Client: The target is holo-[acyl-carrier-protein] synthase from Pseudomonadota.

Target sequence: MIIGIGCDIVSVSRIKQAVESYGERFLKRIYTAHELARAPKGEQRYNYLAKRFAAKEALAKAMGTGIGAAIAFADIEVYNHESGAPGLRLLNDLALASDAVLHLSLADDAGMAQAYVIIEKR

Starting minibinder: MARRLIRELARELRAQGVDDEEGAYRIVRERIADPRVARYFAGVVLAFFYLTPNGSEEDEEQEAERLEGRIRANPLLREYFRSQ

Folding the sequences together gives this model.
Amino acid sequence: MIIGIGCDIVSVSRIKQAVESYGERFLKRIYTAHELARAPKGEQRYNYLAKRFAAKEALAKAMGTGIGAAIAFADIEVYNHESGAPGLRLLNDLALASDAVLHLSLADDAGMAQAYVIIEKR
Amino acid sequence: MARRLIRELARELRAQGVDDEEGAYRIVRERIADPRVARYFAGVVLAFFYLTPNGSEEDEEQEAERLEGRIRANPLLREYFRSQ
């Protein structure tokens, strides 16, 4: 049963501006250490960061207030399955029921990053 | 009213040199008494703060509009701002 859906679109250049202006303060507030360690160098870095920012915004929209306490973006981790497909997990136990499954789809084009999140209860 | 309040509170964060979630929450609580509403709204204000570092009117307008999506998706925020 689908119990939540959310989407978000964010400008890659706005993420770049945030990184340039605030550096580690912004990065550590939004991204997990694992996500930062895997961030590409060079031109694709900000697309990577923007997609993950959009994913966390989309999850926040999908959750609303009925799923648990407010969660920090650094407690949300975007990862890749062995297939290469993106996934979401929460790093603490407080936000979702144990039978909830998170689904994620990511895209970027023309300087924009997009994410969709579905919360499924099995 | 939510867009105006987002901009005002982000400006207050800049004036006080605040860029963290607890500091943002403290500032938001000066305008919003309900601690759960204030906690969620602090996240919205802080996102606006980070994604509009240069303060251009166009960037602020676009970002505030995008972040209203978070307000509409959160029943506590939606209800709070609907009564305004």

Consultant: Every structure and binding effect discussed here comes from prediction, not laboratory measurement.

Client: What does L51→E/N74→F do to the starting binder?

Consultant: The modelled interaction gets much weaker, and no reliable pose emerges. Binder L51 originally packs against target R14, I15, F26 and F53, and N74 against target T65. A charge probably suits that largely greasy pocket poorly, though either swap could be responsible.

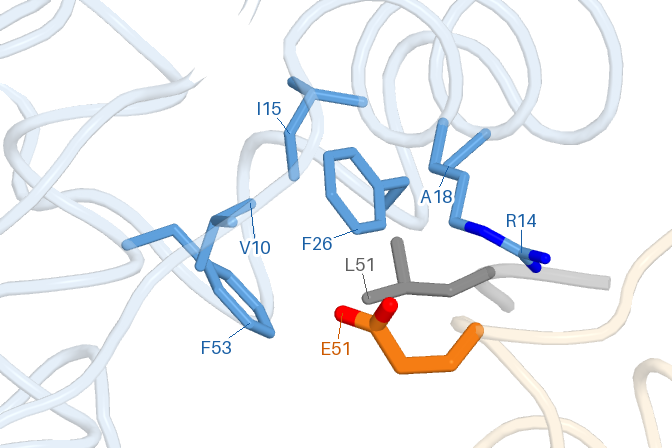
L51→E near target R14, I15, F26 and F53, with the old side chain gray, the new one orange and target residues blue. Here and below, any dashes link polar atoms that lie close in one sampled model; the text counts only contacts that most of the models share.

Client: And R66→Q/A73→M?

Consultant: Expected affinity falls sharply, with no dependable placement. Binder R66 forms salt bridges with target D8 and E57, which neutral glutamine cannot reproduce. Methionine may also crowd the spot where A73 meets target K61.

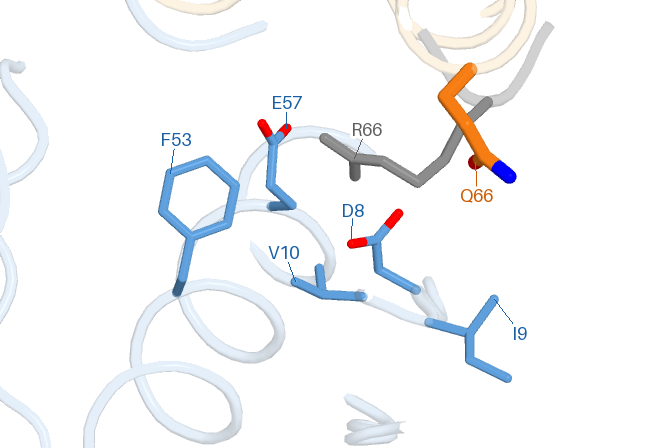
R66→Q near target D8, V10 and E57.

Client: How about F49→Y/Y50→M?

Consultant: The modelled interaction gets weaker. Y49 keeps its contact with target Y22 and adds a backbone hydrogen bond there. M50 still lies against target Y22, F26 and R29 but loses the hydrogen bond to R29, and binder R14 loses its bond to Y22. Removing the ring at 50 may contribute.

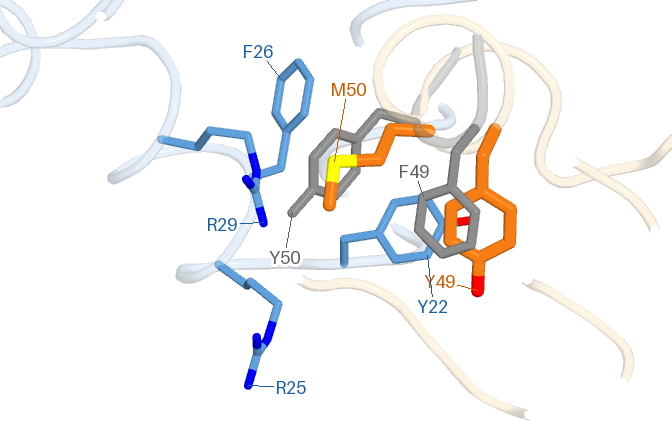
F49→Y/Y50→M beside target Y22, F26 and R29.

Client: What happens with A24→V/S56→R?

Consultant: This pair is expected to enhance affinity, so it becomes the reference. Neither position touches the target consistently, before or after, and binder Y50 loses its hydrogen bond to target R29. The contacts don't explain the gain.

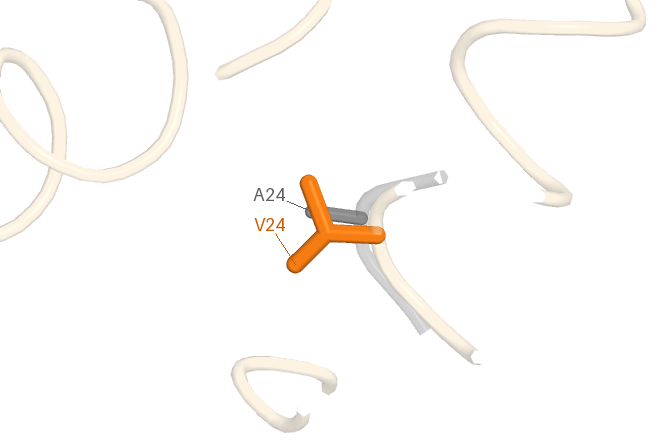
A24→V, with no target residue close enough to draw.

Client: On that reference, what about E21→Q/A73→P?

Consultant: Predicted binding gets much weaker. Position 21 only grazes the target either way. P73 merely brushes target K61, where alanine packed, and binder Y40 leaves target T65, although new contacts appear elsewhere. Proline lacks a backbone NH and may distort the end of the binder's fourth helix.

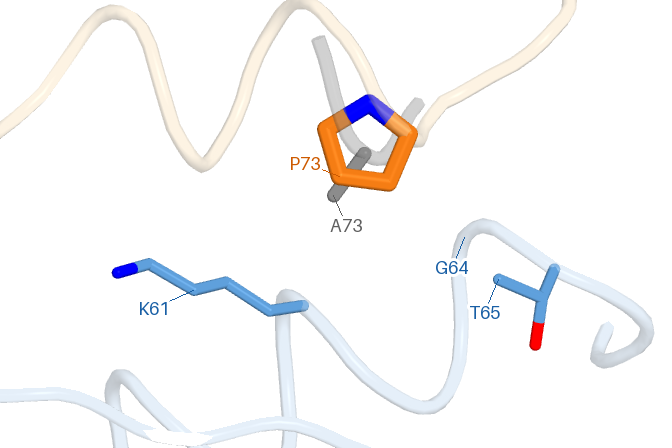
A73→P near target K61, G64 and T65.

Client: And Y40→K/Y50→F?

Consultant: That is expected to reduce affinity greatly. Binder Y40 lies against target loop residues T65, A69 and A70 and hydrogen-bonds to the A69 backbone, whereas lysine hardly reaches A69. F50 retains the tyrosine's packing, so I suspect position 40.

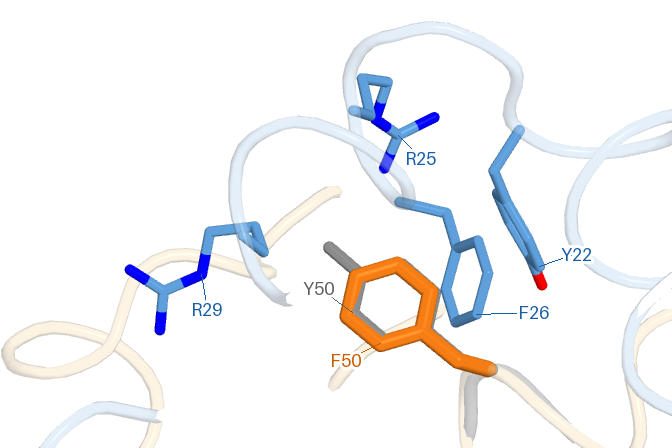
Y50→F beside target Y22, R25, F26 and R29.

Client: Where does R70→Y/A73→P lead?

Consultant: To a far weaker modelled interaction. Y70 replaces arginine's salt bridge to target E57 with a hydrogen bond, and P73 loses the contact with target K61. Both lost charge pairing and helix strain are plausible causes.

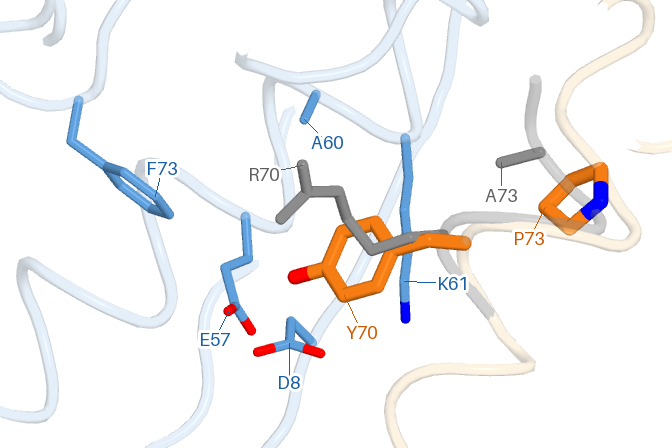
R70→Y/A73→P near target E57, A60 and K61.

Client: What about E21→D/D59→S?

Consultant: Expected affinity drops. D21 gains a salt bridge with target R29, but S59 gives up the one with target R14 and scarcely meets that residue. The new pairing apparently does not make up for the old.

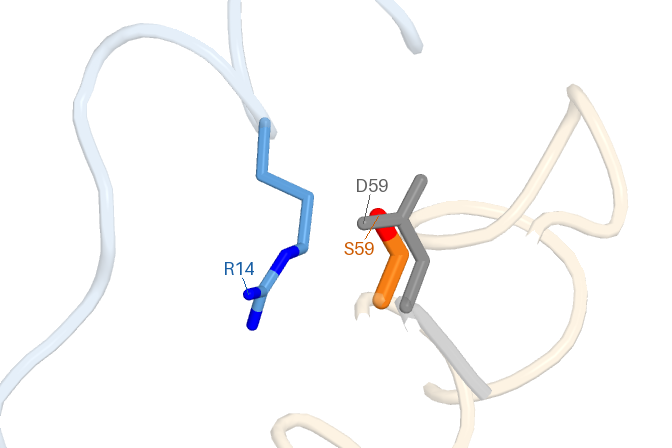
D59→S beside target R14.

Client: How does G17→Q/N74→L fare?

Consultant: The modelled interaction weakens drastically, leaving the pose uncertain. Binder G17 has no lasting target contact, and N74 only skims target G64 and T65. Both sit in loops, where glycine and asparagine permit unusual backbone angles, so the cause may be the binder's shape.

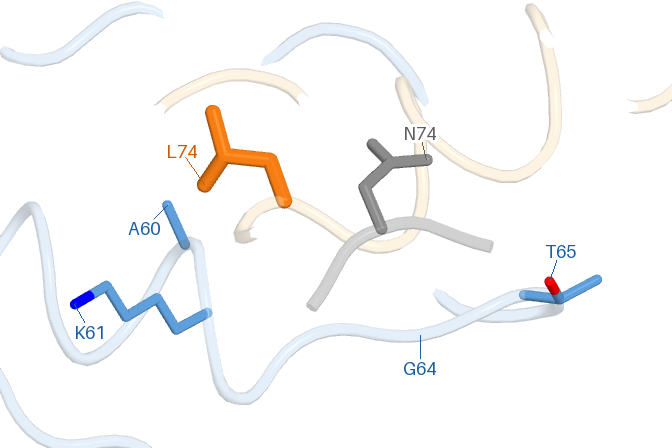
N74→L near target K61, G64 and T65.

Client: And A47→E/F49→Y?

Consultant: The modelled interaction gets stronger, and this variant becomes the reference. E47 packs against target F53, which alanine barely reached, while Y49 stays on target Y22. The added packing may help, but the picture is mixed: E47 sits near the like-charged target E57, and binder R66 loses its salt bridge to that residue.

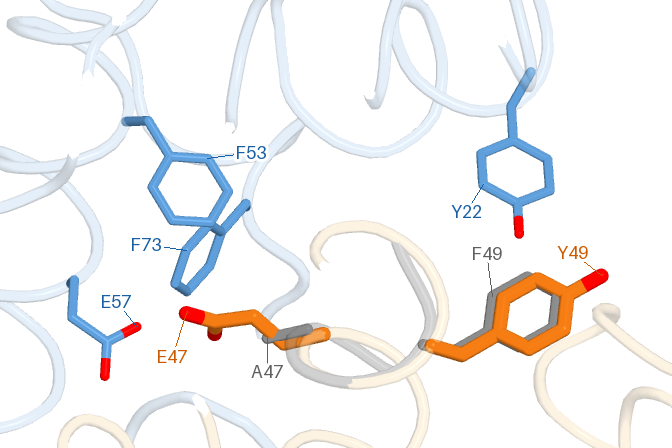
A47→E/F49→Y near target Y22, F53 and E57.

Client: What does E68→L/Y80→W do on top of that?

Consultant: It is expected to enhance affinity, and both swaps join the reference. Neither the old nor the new residues hold a contact with the target. Better packing within the binder is conceivable, but the interface offers no explanation.

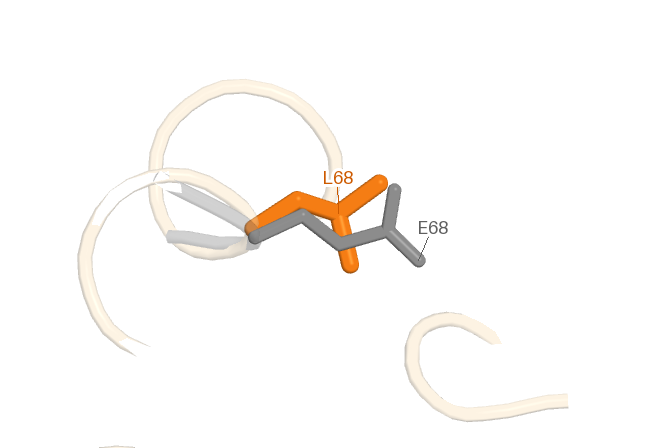
E68→L, with no target residue near enough to show.

Client: How about P53→W/L67→Y?

Consultant: Predicted affinity is much lower. W53 keeps proline's contacts with target Q17, S21 and Y22 and adds a hydrogen bond to Q17, while Y67 remains marginal. Binder E47 gains contacts, but R39 and Y40 lose some with the target's T65–A69 loop. The added bulk may shift the binder's seating.

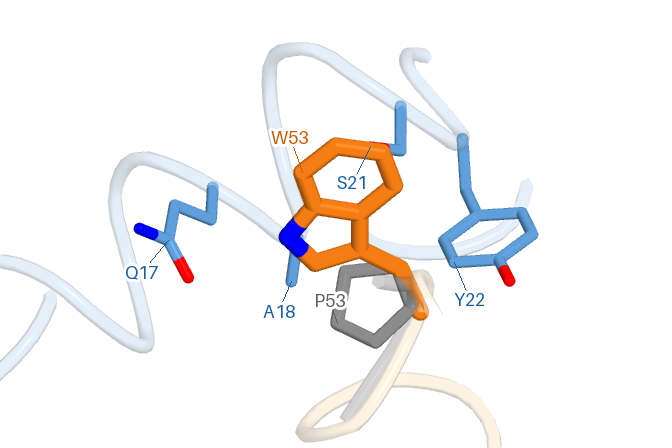
P53→W beside target Q17, S21 and Y22.

Client: And Y49→F/Y50→F?

Consultant: The modelled interaction is essentially unchanged, so the reference stays. Both rings keep their packing partners, and binder R66 regains its salt bridge with target E57. The hydroxyls seem dispensable here, which also points toward Y40→K as the trouble in the earlier Y50→F variant.

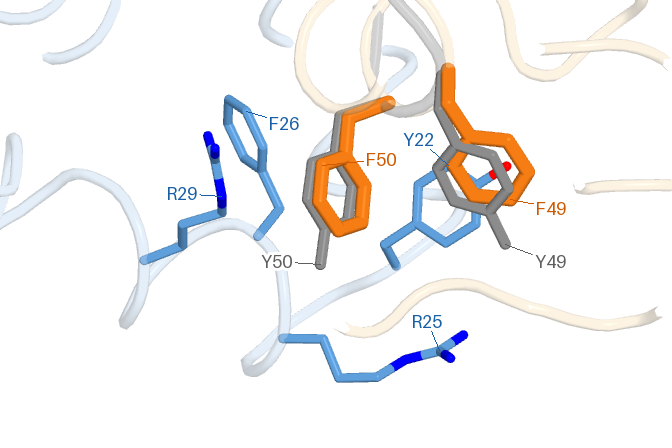
Y49→F/Y50→F beside target Y22, F26 and R29.

Client: What comes of E21→D/E47→Y?

Consultant: A large reduction in expected affinity. D21 again pairs with target R29, while Y47 leaves target F53 for I30 and F73. Binder R39 and Y40 again lose contacts with the target loop, so the larger ring may be pushing them away.

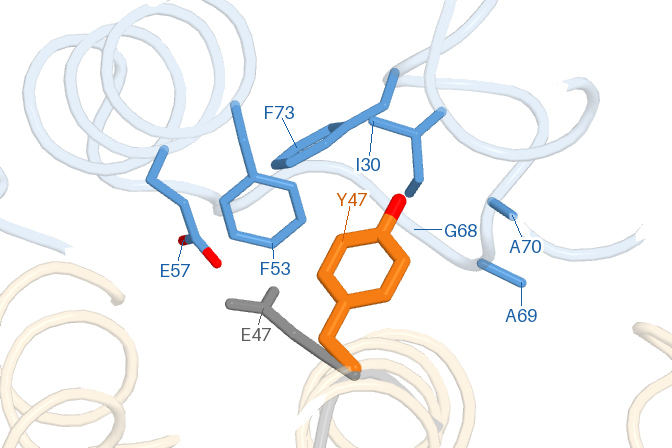
E47→Y near target I30, F53 and F73.

Client: And D19→Y/A73→D?

Consultant: The modelled interaction gets far weaker. Y19 keeps the backbone hydrogen bond to target R29 but trades the salt bridge with target R25 for packing. D73 loses contact with target K61 despite their opposite charges, and binder Y40 loses its hydrogen bond to target G66. Either swap could account for the drop.

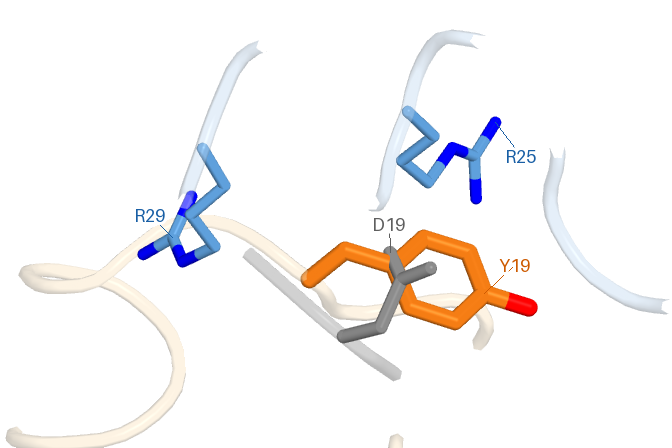
D19→Y beside target R25 and R29.

Client: What about E47→P/L51→A?

Consultant: Expected affinity drops steeply, and the binder has no trustworthy placement. Both residues normally meet target F53, with L51 also reaching R14 and F26. Alanine probably leaves that pocket underfilled, and proline may disrupt the binder's third helix.

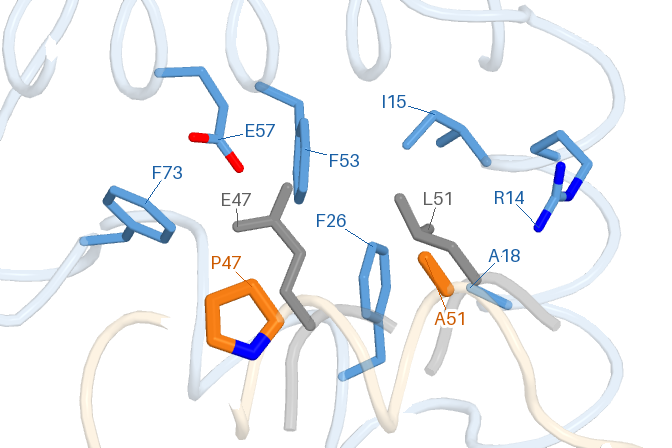
E47→P/L51→A near target R14, F26 and F53.

Client: How does D59→L/L67→I do?

Consultant: Predicted binding becomes much weaker, without a credible pose. Leucine cannot replace binder D59's salt bridge with target R14. L67 only brushes target E57, but isoleucine's branching could disturb the binder's helix packing.

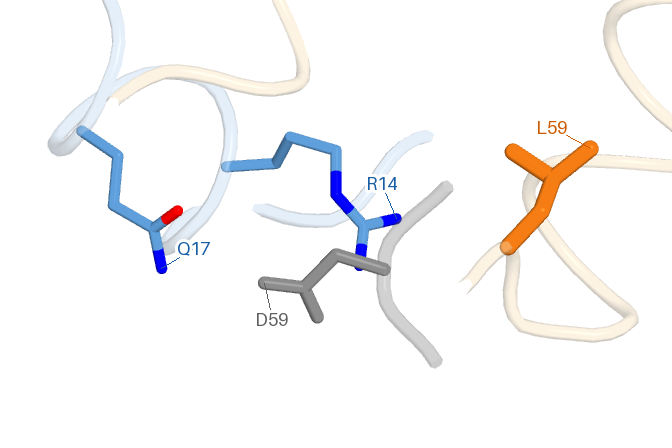
D59→L near target R14 and Q17, with the variant overlaid on the earlier design's pose.

Client: And L67→H/G69→R?

Consultant: These swaps are expected to reduce affinity substantially. Their positions lose faint contacts with target E57 and K61, respectively. Binder L51 also leaves target F26, and Y40 loses contacts with target G66 and I67, suggesting a wider shift.

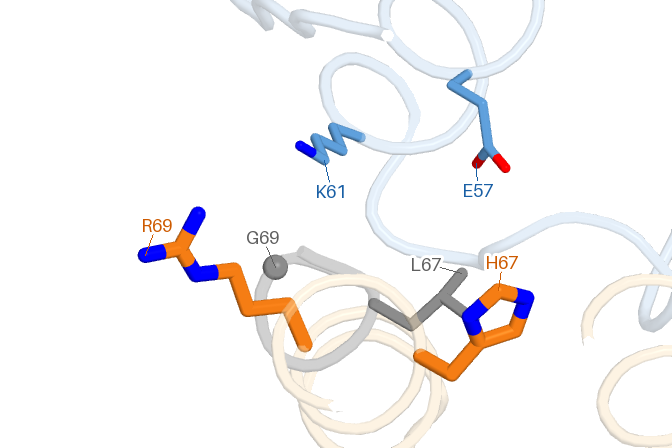
L67→H/G69→R near target E57 and K61.

Client: Which design is best overall?

Consultant: The one carrying A24→V/S56→R/A47→E/F49→Y/E68→L/Y80→W. Its modelled interaction is much stronger than the start's, and its interface is predicted with confidence.

Its sequence: MARRLIRELARELRAQGVDDEEGVYRIVRERIADPRVARYFAGVVLEFYYLTPNGREEDEEQEAERLLGRIRANPLLREWFRSQ

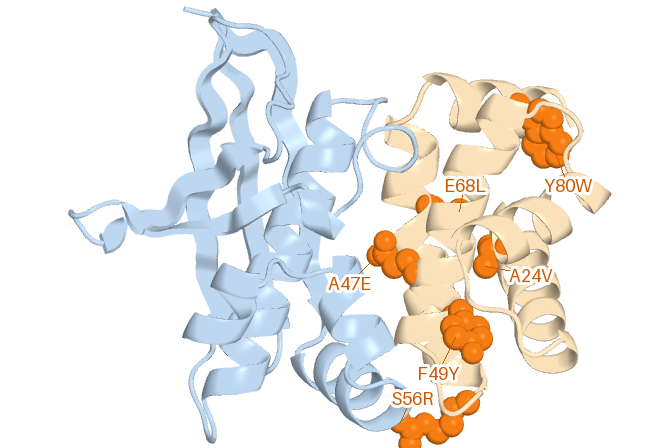
The final complex, with the target pale blue, the binder pale orange and side chains that differ from the start as orange spheres.

Client: So what does this target want from a binder?

Consultant: The predictions favor a hydrophobic core with charge pairs around it, though paired swaps leave individual roles inferred. In the core, binder L51 fills the pocket by target F26 and F53, with E47 also against F53. Rings at binder 49 and 50, either tyrosine or phenylalanine, cover target Y22. Binder Y40 lies along the target's T65–A69 loop, and compact P53 and A73 meet target S21 and K61, respectively.

Around that core, the predictions favor acidic binder residues at 19, facing target R25, and at 59 and 63, facing target R14. They favor arginines at binder 66 and 70, facing target D8 and E57.

They disfavor variants that remove those charges, shrink or charge L51, put proline in the contact helices, place large rings at 47 or 53, or replace N74 with a hydrophobic residue. Positions away from the target can improve predicted affinity, while an extra hydrogen bond or salt bridge is no guarantee of a gain.